# Changing a minibinder for ribulose-5-phosphate 4-epimerase

The target is ribulose-5-phosphate 4-epimerase from Gammaproteobacteria.

Target sequence, possibly a single domain: MTEQQLREEMVQIGASLFSRGYATGSAGNLSLLLPDGNLLATPTGACLGELQAQRLSVVTLQGEWISGDKPSKEVTFHRAVYLHNPACKAIVTCTATI

Starting binder: MTFAEYERRADEIADRYGSPPERAARDALVILLYLADRFPGLIGRAEIFRDDDPDDPVELEVDGSFSVIDDDEEEPFETAADALARIAEILSR

Predicted structure:
């Protein structure tokens, strides 16, 4: 998938989680591995139902913030998972209360 | 398979267990099934809290297999459908 396709996918995933009652407020985090090896991640404090593709955070696996809004603090954990699991292309964490 | 097709499949599974807790488990399953189909090697976690037990979530974990975690006990399943059934059972107690 292209970077633009992955950005649009993240927006769609976030909207779906939010509409189903997951990630109410700013809970929940997503990241996707980009074709260039960098991470596309949800920004800190972002509402998953209101993500904007052009504002998503881009971070290196070494932790450098490259572009977009400030990345979620969970990105440190996500980077560790990607580095330890070479086959991992996506990480999702979501919560719901019933 | 489209997102709507995953939704129908999850509804068929959830109808066996039929209540609001099972619907939350169904929604977690639909999202994780969709993502697992789109992203081979997905690592995902859904946490589901009850209003009256905020310290003890039921968790679904996806990492090459499906695991349900309750009271810090991990139980593996071969399929998402079996994990959903277990989550729905736990949430109905």
């Amino acid at each position: 998938m292209t970077e633009q396709q992955l950005r649009e996918e993240m927006v769609q995933i976030g909207a779906s989680l939010f509409s189903r009652g997951y990630a109410t407020g700013s809970a929940g985090n997503l990241s996707l591995l980009l074709p260039d090896g960098n991470l596309l991640a949800t920004p800190t404090g972002a509402c998953l139902g209101e993500l904007q593709a052009q504002r998503l955070s881009v971070v290196t696996l070494q932790g450098e913030w490259i572009s977009g809004d400030k990345p979620s603090k969970e990105v440190t954990f996500h980077r560790a998972v990607y580095l330890h699991n070479p086959a991992c292309k996506a990480i999702v964490t979501c919560t719901a209360t019933i | 398979m489209t997102f709507a097709e995953y939704e129908r499949r999850a509804d068929e599974i959830a109808d066996r267990y039929g209540s609001p807790p099972e619907r939350a488990a169904r929604d977690a399953l639909v999202i994780l099934l969709y993502l697992a189909d789109r992203f081979p090697g997905l690592i995902g976690r859904a946490e589901i809290f009850r209003d009256d037990d905020p310290d003890d979530p039921v968790e679904l974990e996806v990492d090459g297999s499906f695991s349900v975690i309750d009271d810090d006990e991990e139980e593996p399943f071969e399929t998402a459908a079996d994990a959903l059934a277990r989550i729905a059972e736990i949430l109905s107690r």

Nothing here is measured at the bench; all structures and effects on binding are a model's predictions.

## The paired strand and the helices beside it

The binder's Ile31 rests against target Leu17 and Arg20, and its Glu47 makes backbone hydrogen bonds with target Cys94 and Ala96. Does Ile31Leu+Glu47His reduce the binder's hold?

No, the predicted hold is about the same, so the starting binder remains the working design. Leu31 keeps only the Leu17 contact, while His47 keeps both bonds, which need no particular side chain.

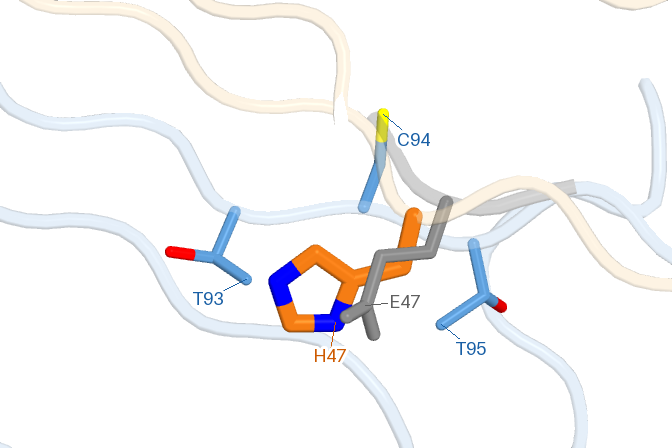
Glu47His near target Thr93, Cys94 and Thr95, with the old side chain gray, the new one orange and target residues blue. These views use one predicted model apiece and draw its polar contacts as dashes; a bond that most other predictions lack is treated as absent in the text.

The binder's Glu7 forms a salt bridge with target Arg20, and its Arg38 forms another with target Glu9. How does Glu7Ala+Arg38Phe alter binding?

It erodes predicted binding, and the mutant cannot be placed reliably on the target. Removing two complementary charges is a plausible cause, though their shares cannot be separated.

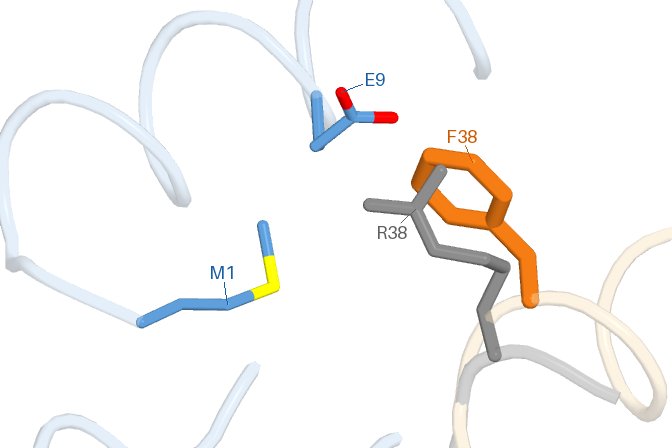
Arg38Phe with target Met1 and Glu9.

The binder's Phe3 lies against target Arg20. Its Phe49 touches target Thr95 and Thr97 and pairs with the backbone of Ala96 and Ile98. In which direction does Phe3Leu+Phe49Ala push binding?

Nowhere much; predicted binding stays put. Leu3 grazes target Ser16, Ala49 retains only the Ala96 bond, and binder Phe39 leaves target Glu9. Neither replaced ring appears essential.

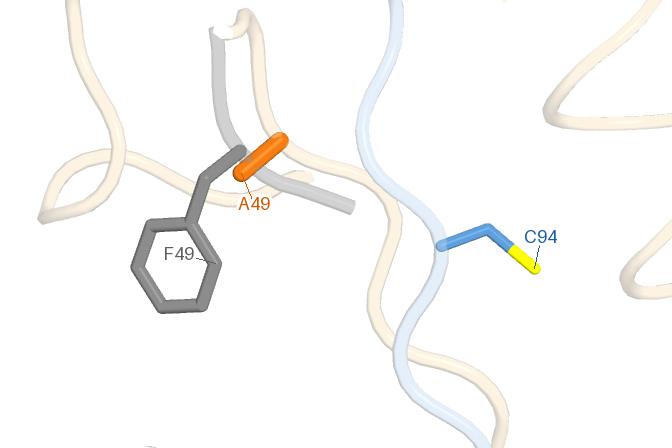
Phe49Ala near target Cys94, with the old binder laid onto the new pose.

In a binder loop, Phe39 nestles among target Glu9, Ile13, Leu32 and Ala90, while the strand's Ala46 skims target Cys94. Is Phe39Ile+Ala46Pro a stronger or weaker binder than the working design?

Weaker, by prediction, and how it would sit is uncertain. Isoleucine may fill the ring's space poorly, or proline may distort the strand.

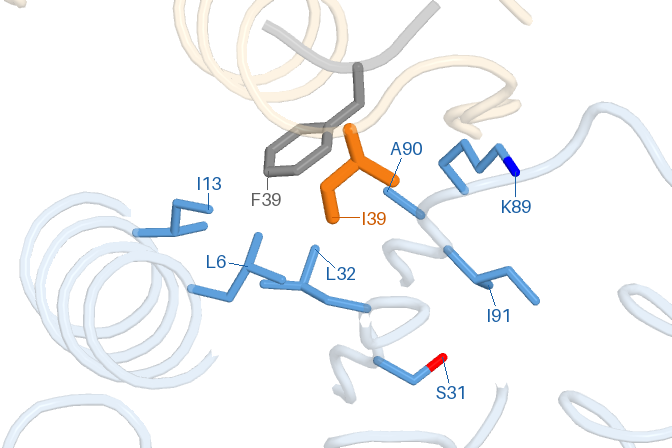
Phe39Ile laid onto the earlier design's pose, among target Leu6, Ile13, Leu32 and Ala90.

Binder Ala46 only just reaches target Cys94. Relative to the working design, is Ala46Ile tighter or looser?

Neither; computed affinity roughly matches, and the working design is still the original. Ile46 does settle against Cys94, but that extra contact apparently adds little.

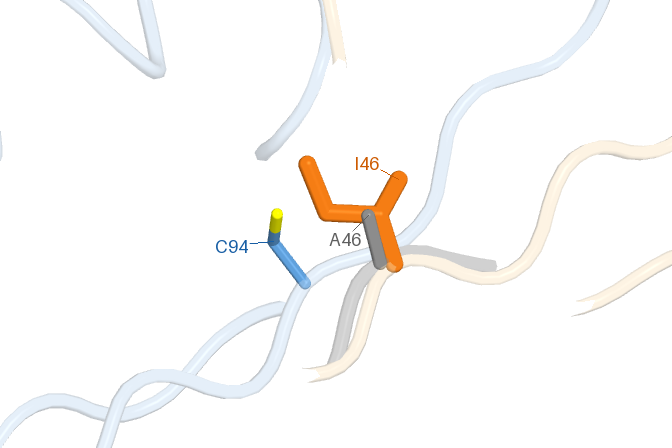
Ala46Ile beside target Cys94.

Asp27, on the binder's second helix, touches target Tyr22, and Gly44, on its strand, brushes target Val92. How would you characterise the effect of Asp27Glu+Gly44Phe?

Very favourable: predicted binding improves greatly, and this mutant becomes the working design. Glu27 lies against target Arg20 and Tyr22, forming a salt bridge with the first and a hydrogen bond with the second. Phe44 covers target Val92 and Cys94. Binder Phe3 and Tyr6 also gain contacts with target Gln12 and Ser16 respectively, while Ile43 leaves target Asn85. The acid's longer reach and the ring's burial of nonpolar surface could both contribute.

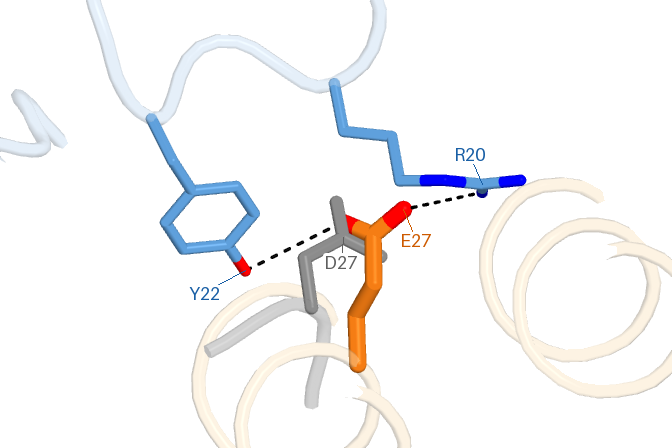
Asp27Glu with target Arg20 and Tyr22.

## From the second helix through the loop to the strand

Binder Leu35 sits against target Ile13 and Val92. Does Leu35Ile loosen the hold on the target?

Yes, the modelled hold is reduced. Ile35 keeps both partners, but binder Phe39 trades target Ile13 for Leu6, and binder Ile48 picks up target Ala96. Branching close to the backbone may suit this helix and its packing less well.

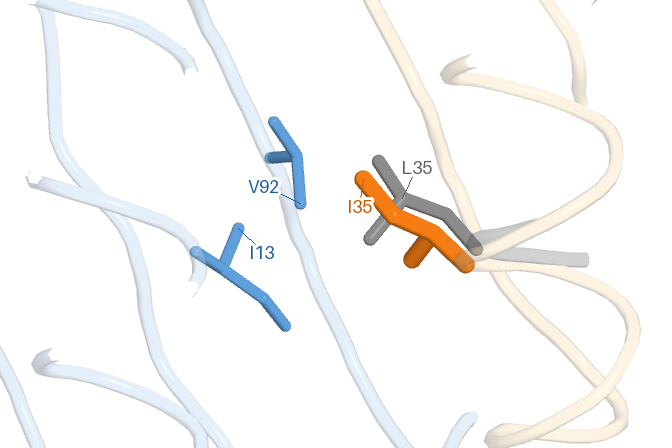
Leu35Ile with target Ile13 and Val92.

Gly41, in the binder's loop, makes glancing contact with target Ala87 through Ala90. Briefly, what does Gly41Pro do to binding?

It sharply erodes predicted binding, even though Pro41 meets target Ala87 and binder Arg38 reaches target Met1. The loop may need a backbone shape that glycine allows and proline's ring forbids.

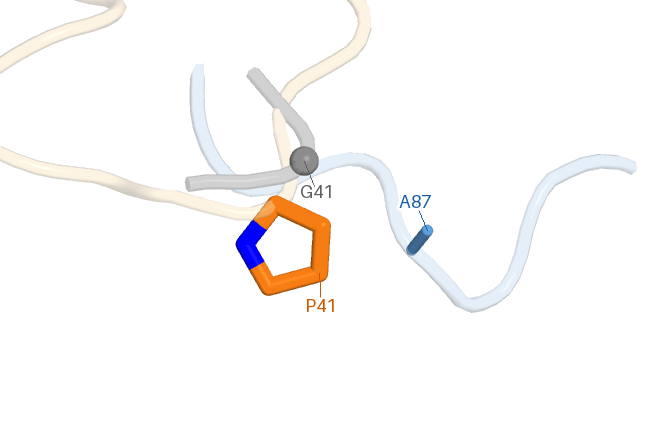
Gly41Pro near target Ala87, with the old binder laid onto the new pose.

Binder Glu27 engages target Arg20 and Tyr22, while Phe49 touches target Thr95 and Thr97 and bonds to the backbone of Ala96 and Ile98. Which way does Glu27Asp+Phe49Pro move binding?

Steeply downward, in the prediction. Asp27 keeps only its packing against Tyr22. Pro49 touches Thr95 and Ala96 but makes neither backbone bond, and binder Phe3 and Tyr6 lose target Gln12 and Ser16. The shorter acid and proline's missing amide hydrogen are both plausible causes.

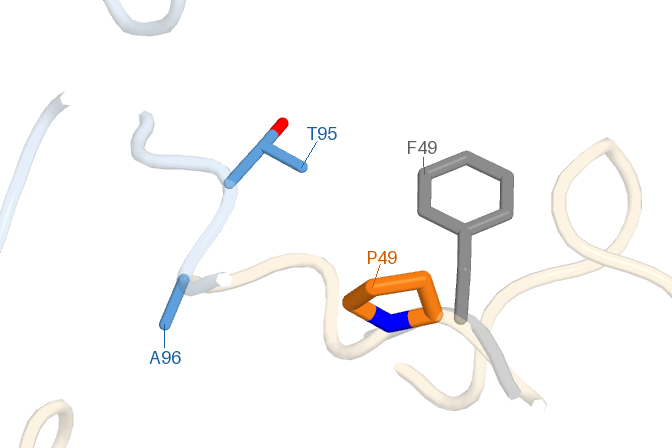
Phe49Pro near target Thr95 and Ala96, with the old binder laid onto the new pose.

Binder Glu47 pairs through its backbone with target Cys94 and Ala96. Is the Glu47Thr mutant stronger or weaker than the working design?

It is predicted to be stronger, and becomes the working design. Thr47 makes the same bonds, so contacts do not explain the gain. Threonine's preference for strands may steady the pairing, which would fit the lack of gain in the earlier mutant carrying histidine.

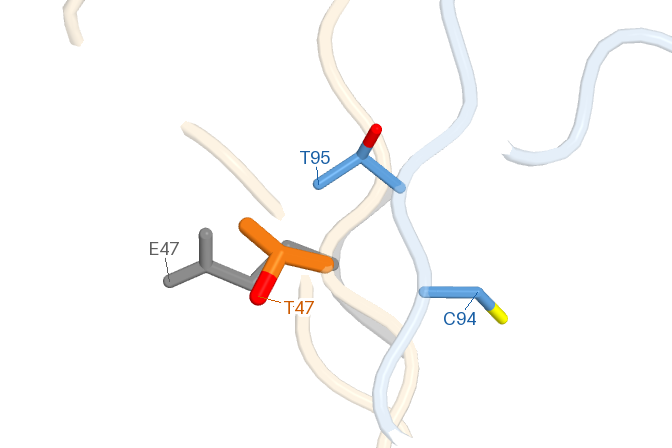
Glu47Thr beside target Cys94 and Thr95.

Leu42, in the binder's loop, leans on target Ala90. Does Leu42Val give a tighter or looser binder than the working design?

Looser, as modelled. Val42 still meets Ala90, but binder Ile43 loses target Ile91 and binder Glu27 parts from target Arg20. The shorter, branched side chain may shift the entry into the strand.

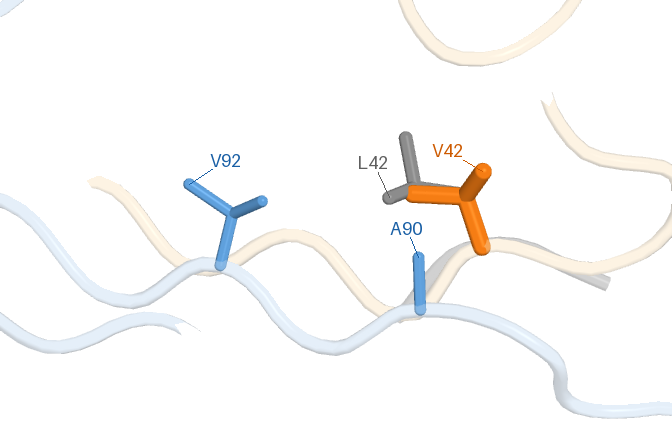
Leu42Val with target Ala90 and Val92.

## Around the target's Arg20 and Tyr22

Ala24, on the binder's second helix, contacts target Ile98. How would you describe the effect of Ala24Pro?

Unfavourable: predicted binding suffers. Pro24 keeps that contact and adds a backbone hydrogen bond to target Tyr22, while binder Pro20 and Asp51 replace Pro21 against Ile98. These contacts do not explain the decline; proline may strain the helix.

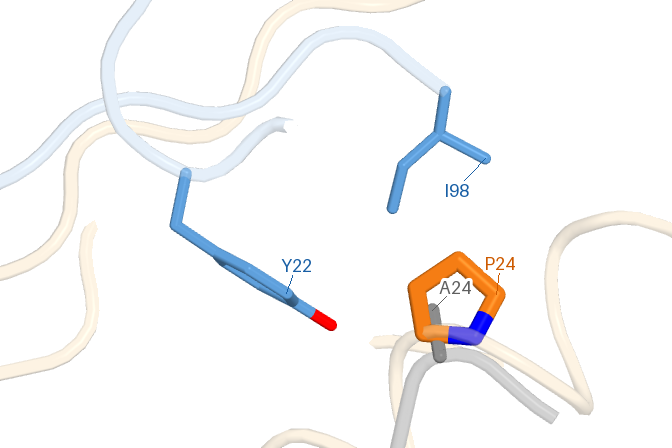
Ala24Pro with target Tyr22 and Ile98.

The binder's Ala10 touches target Arg20, and its Ala28 lightly brushes target Tyr22. Does Ala10Ser+Ala28Glu weaken the hold?

Yes, the predicted hold is reduced. Ser10 hydrogen-bonds to Arg20, and Glu28 lies against Arg20 and Tyr22. However, binder Glu27 loses Arg20 and binder Ala24 loses target Ile98. The neighbouring acids may compete, though the serine could also be responsible.

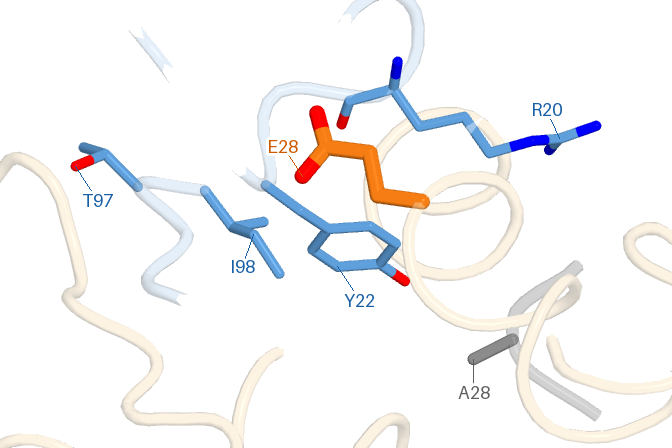
Ala28Glu with target Arg20, Tyr22, Thr97 and Ile98, the old binder laid onto the new pose.

The working design still has Ala28, at the fringe of target Tyr22. How does Ala28Leu affect binding?

It boosts predicted binding greatly, and the mutant becomes the working design. Leu28 now packs against Tyr22. A larger nonpolar side chain probably fills space beside the ring without bringing a second charge next to binder Glu27.

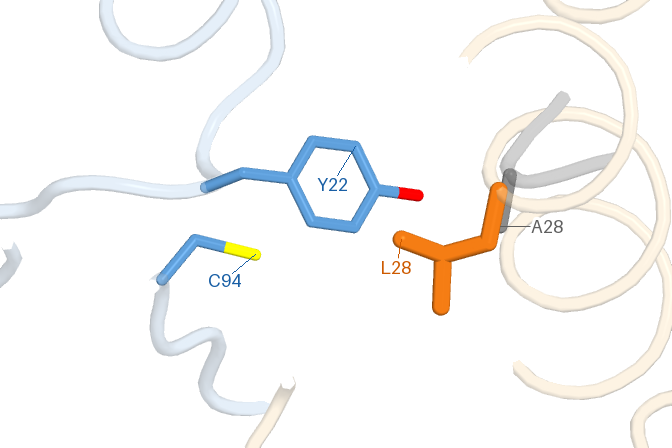
Ala28Leu with target Tyr22 and Cys94.

## The strand's end and the helical surfaces

Binder Ile48 rests on target Ile98. In which direction does Ile48Val push binding?

Predicted binding stays about where it is. Val48 still reaches Ile98, which may be all this position needs. The salt bridge from binder Glu27 to target Arg20 disappears at no evident cost.

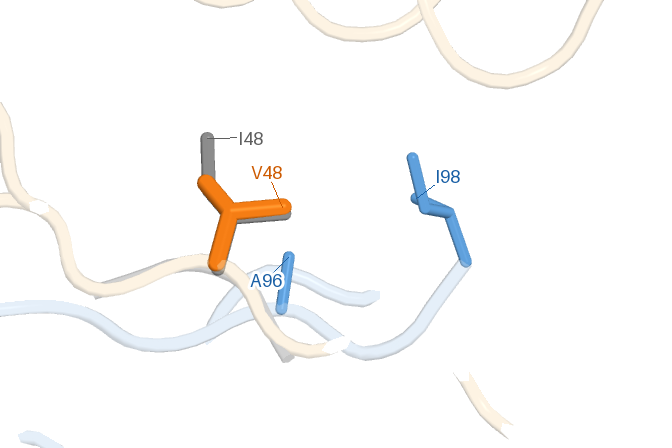
Ile48Val with target Ala96 and Ile98.

Ala4, on the binder's first helix, has no consistent contact with the target. Is Ala4Glu stronger or weaker than the working design?

Neither; it is predicted to be about on par, probably because Glu4 also finds no lasting partner. Binder Glu27 again loses its salt bridge to target Arg20.

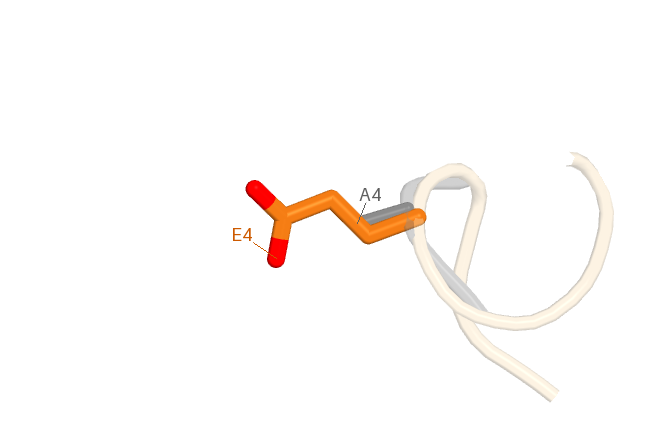
Ala4Glu, with no target residue close enough to draw.

Binder Phe49 touches target Thr97 and bonds to the backbone of Ala96 and Ile98. Compared with the working design, is Phe49Ile tighter or looser?

Neither; expected affinity is much the same. Ile49 gives up Thr97 but keeps both bonds. As the earlier alanine suggests, the backbone seems to matter more here than the ring.

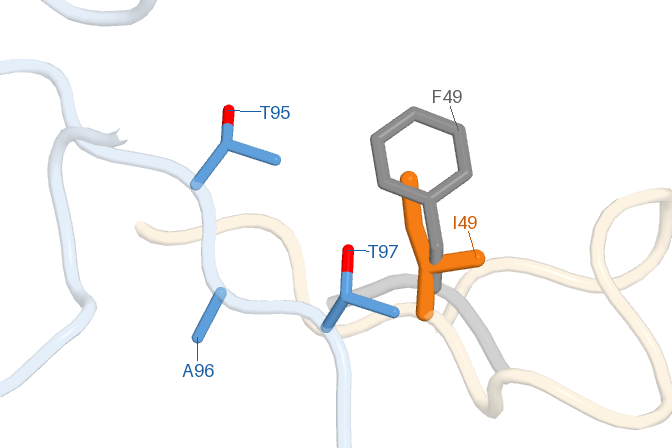
Phe49Ile beside target Thr95, Ala96 and Thr97.

Binder Leu28 lies against target Tyr22. How would you characterise the effect of Leu28Ile?

Neutral: predicted binding is essentially unaltered, and leucine stays. Ile28 also covers Tyr22, although binder Glu27 loses its salt bridge to target Arg20. Either nonpolar shape seems to serve.

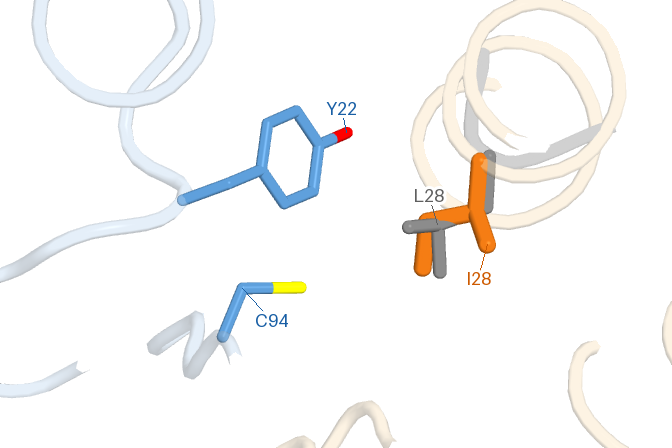
Leu28Ile with target Tyr22 and Cys94.

## The whole interface

The best design overall carries Asp27Glu+Ala28Leu+Gly44Phe+Glu47Thr. It is predicted to bind far better than the starting binder, and its interface is modelled with confidence.

Final binder: MTFAEYERRADEIADRYGSPPERAARELLVILLYLADRFPGLIFRATIFRDDDPDDPVELEVDGSFSVIDDDEEEPFETAADALARIAEILSR

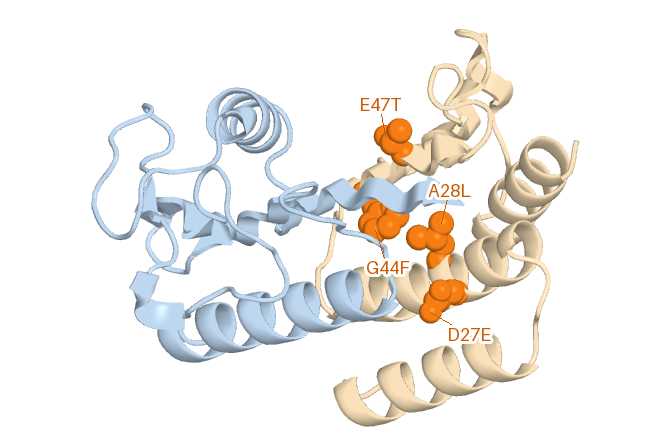
The final complex, with the target pale blue, the binder pale orange and side chains that differ from the start as orange spheres.

The predictions favor a binder strand, from Ile43 to Asp51, that pairs with the target's backbone from Ala90 to Ile98. Threonine suits position 47, while 46, 48 and 49 tolerate some other nonpolar side chains. Beside the strand, binder Leu35, Phe39 and Leu42 cover a nonpolar patch formed by target Ile13, Leu32, Ala90 and Val92.

Near target Tyr22, they favor leucine or isoleucine at binder position 28. Glutamate at 27 and phenylalanine at 44 are favored as a pair, with their separate contributions unknown, and the Glu27 salt bridge alone appears dispensable. Binder Glu7 and Arg38, opposite target Arg20 and Glu9, are likewise worth keeping as a pair.

The predictions argue against proline at binder position 24 and especially in place of Gly41, and against isoleucine at 35 or valine at 42. Proline at 46 or 49 and glutamate at 28 also look best avoided, though each appears only alongside another change.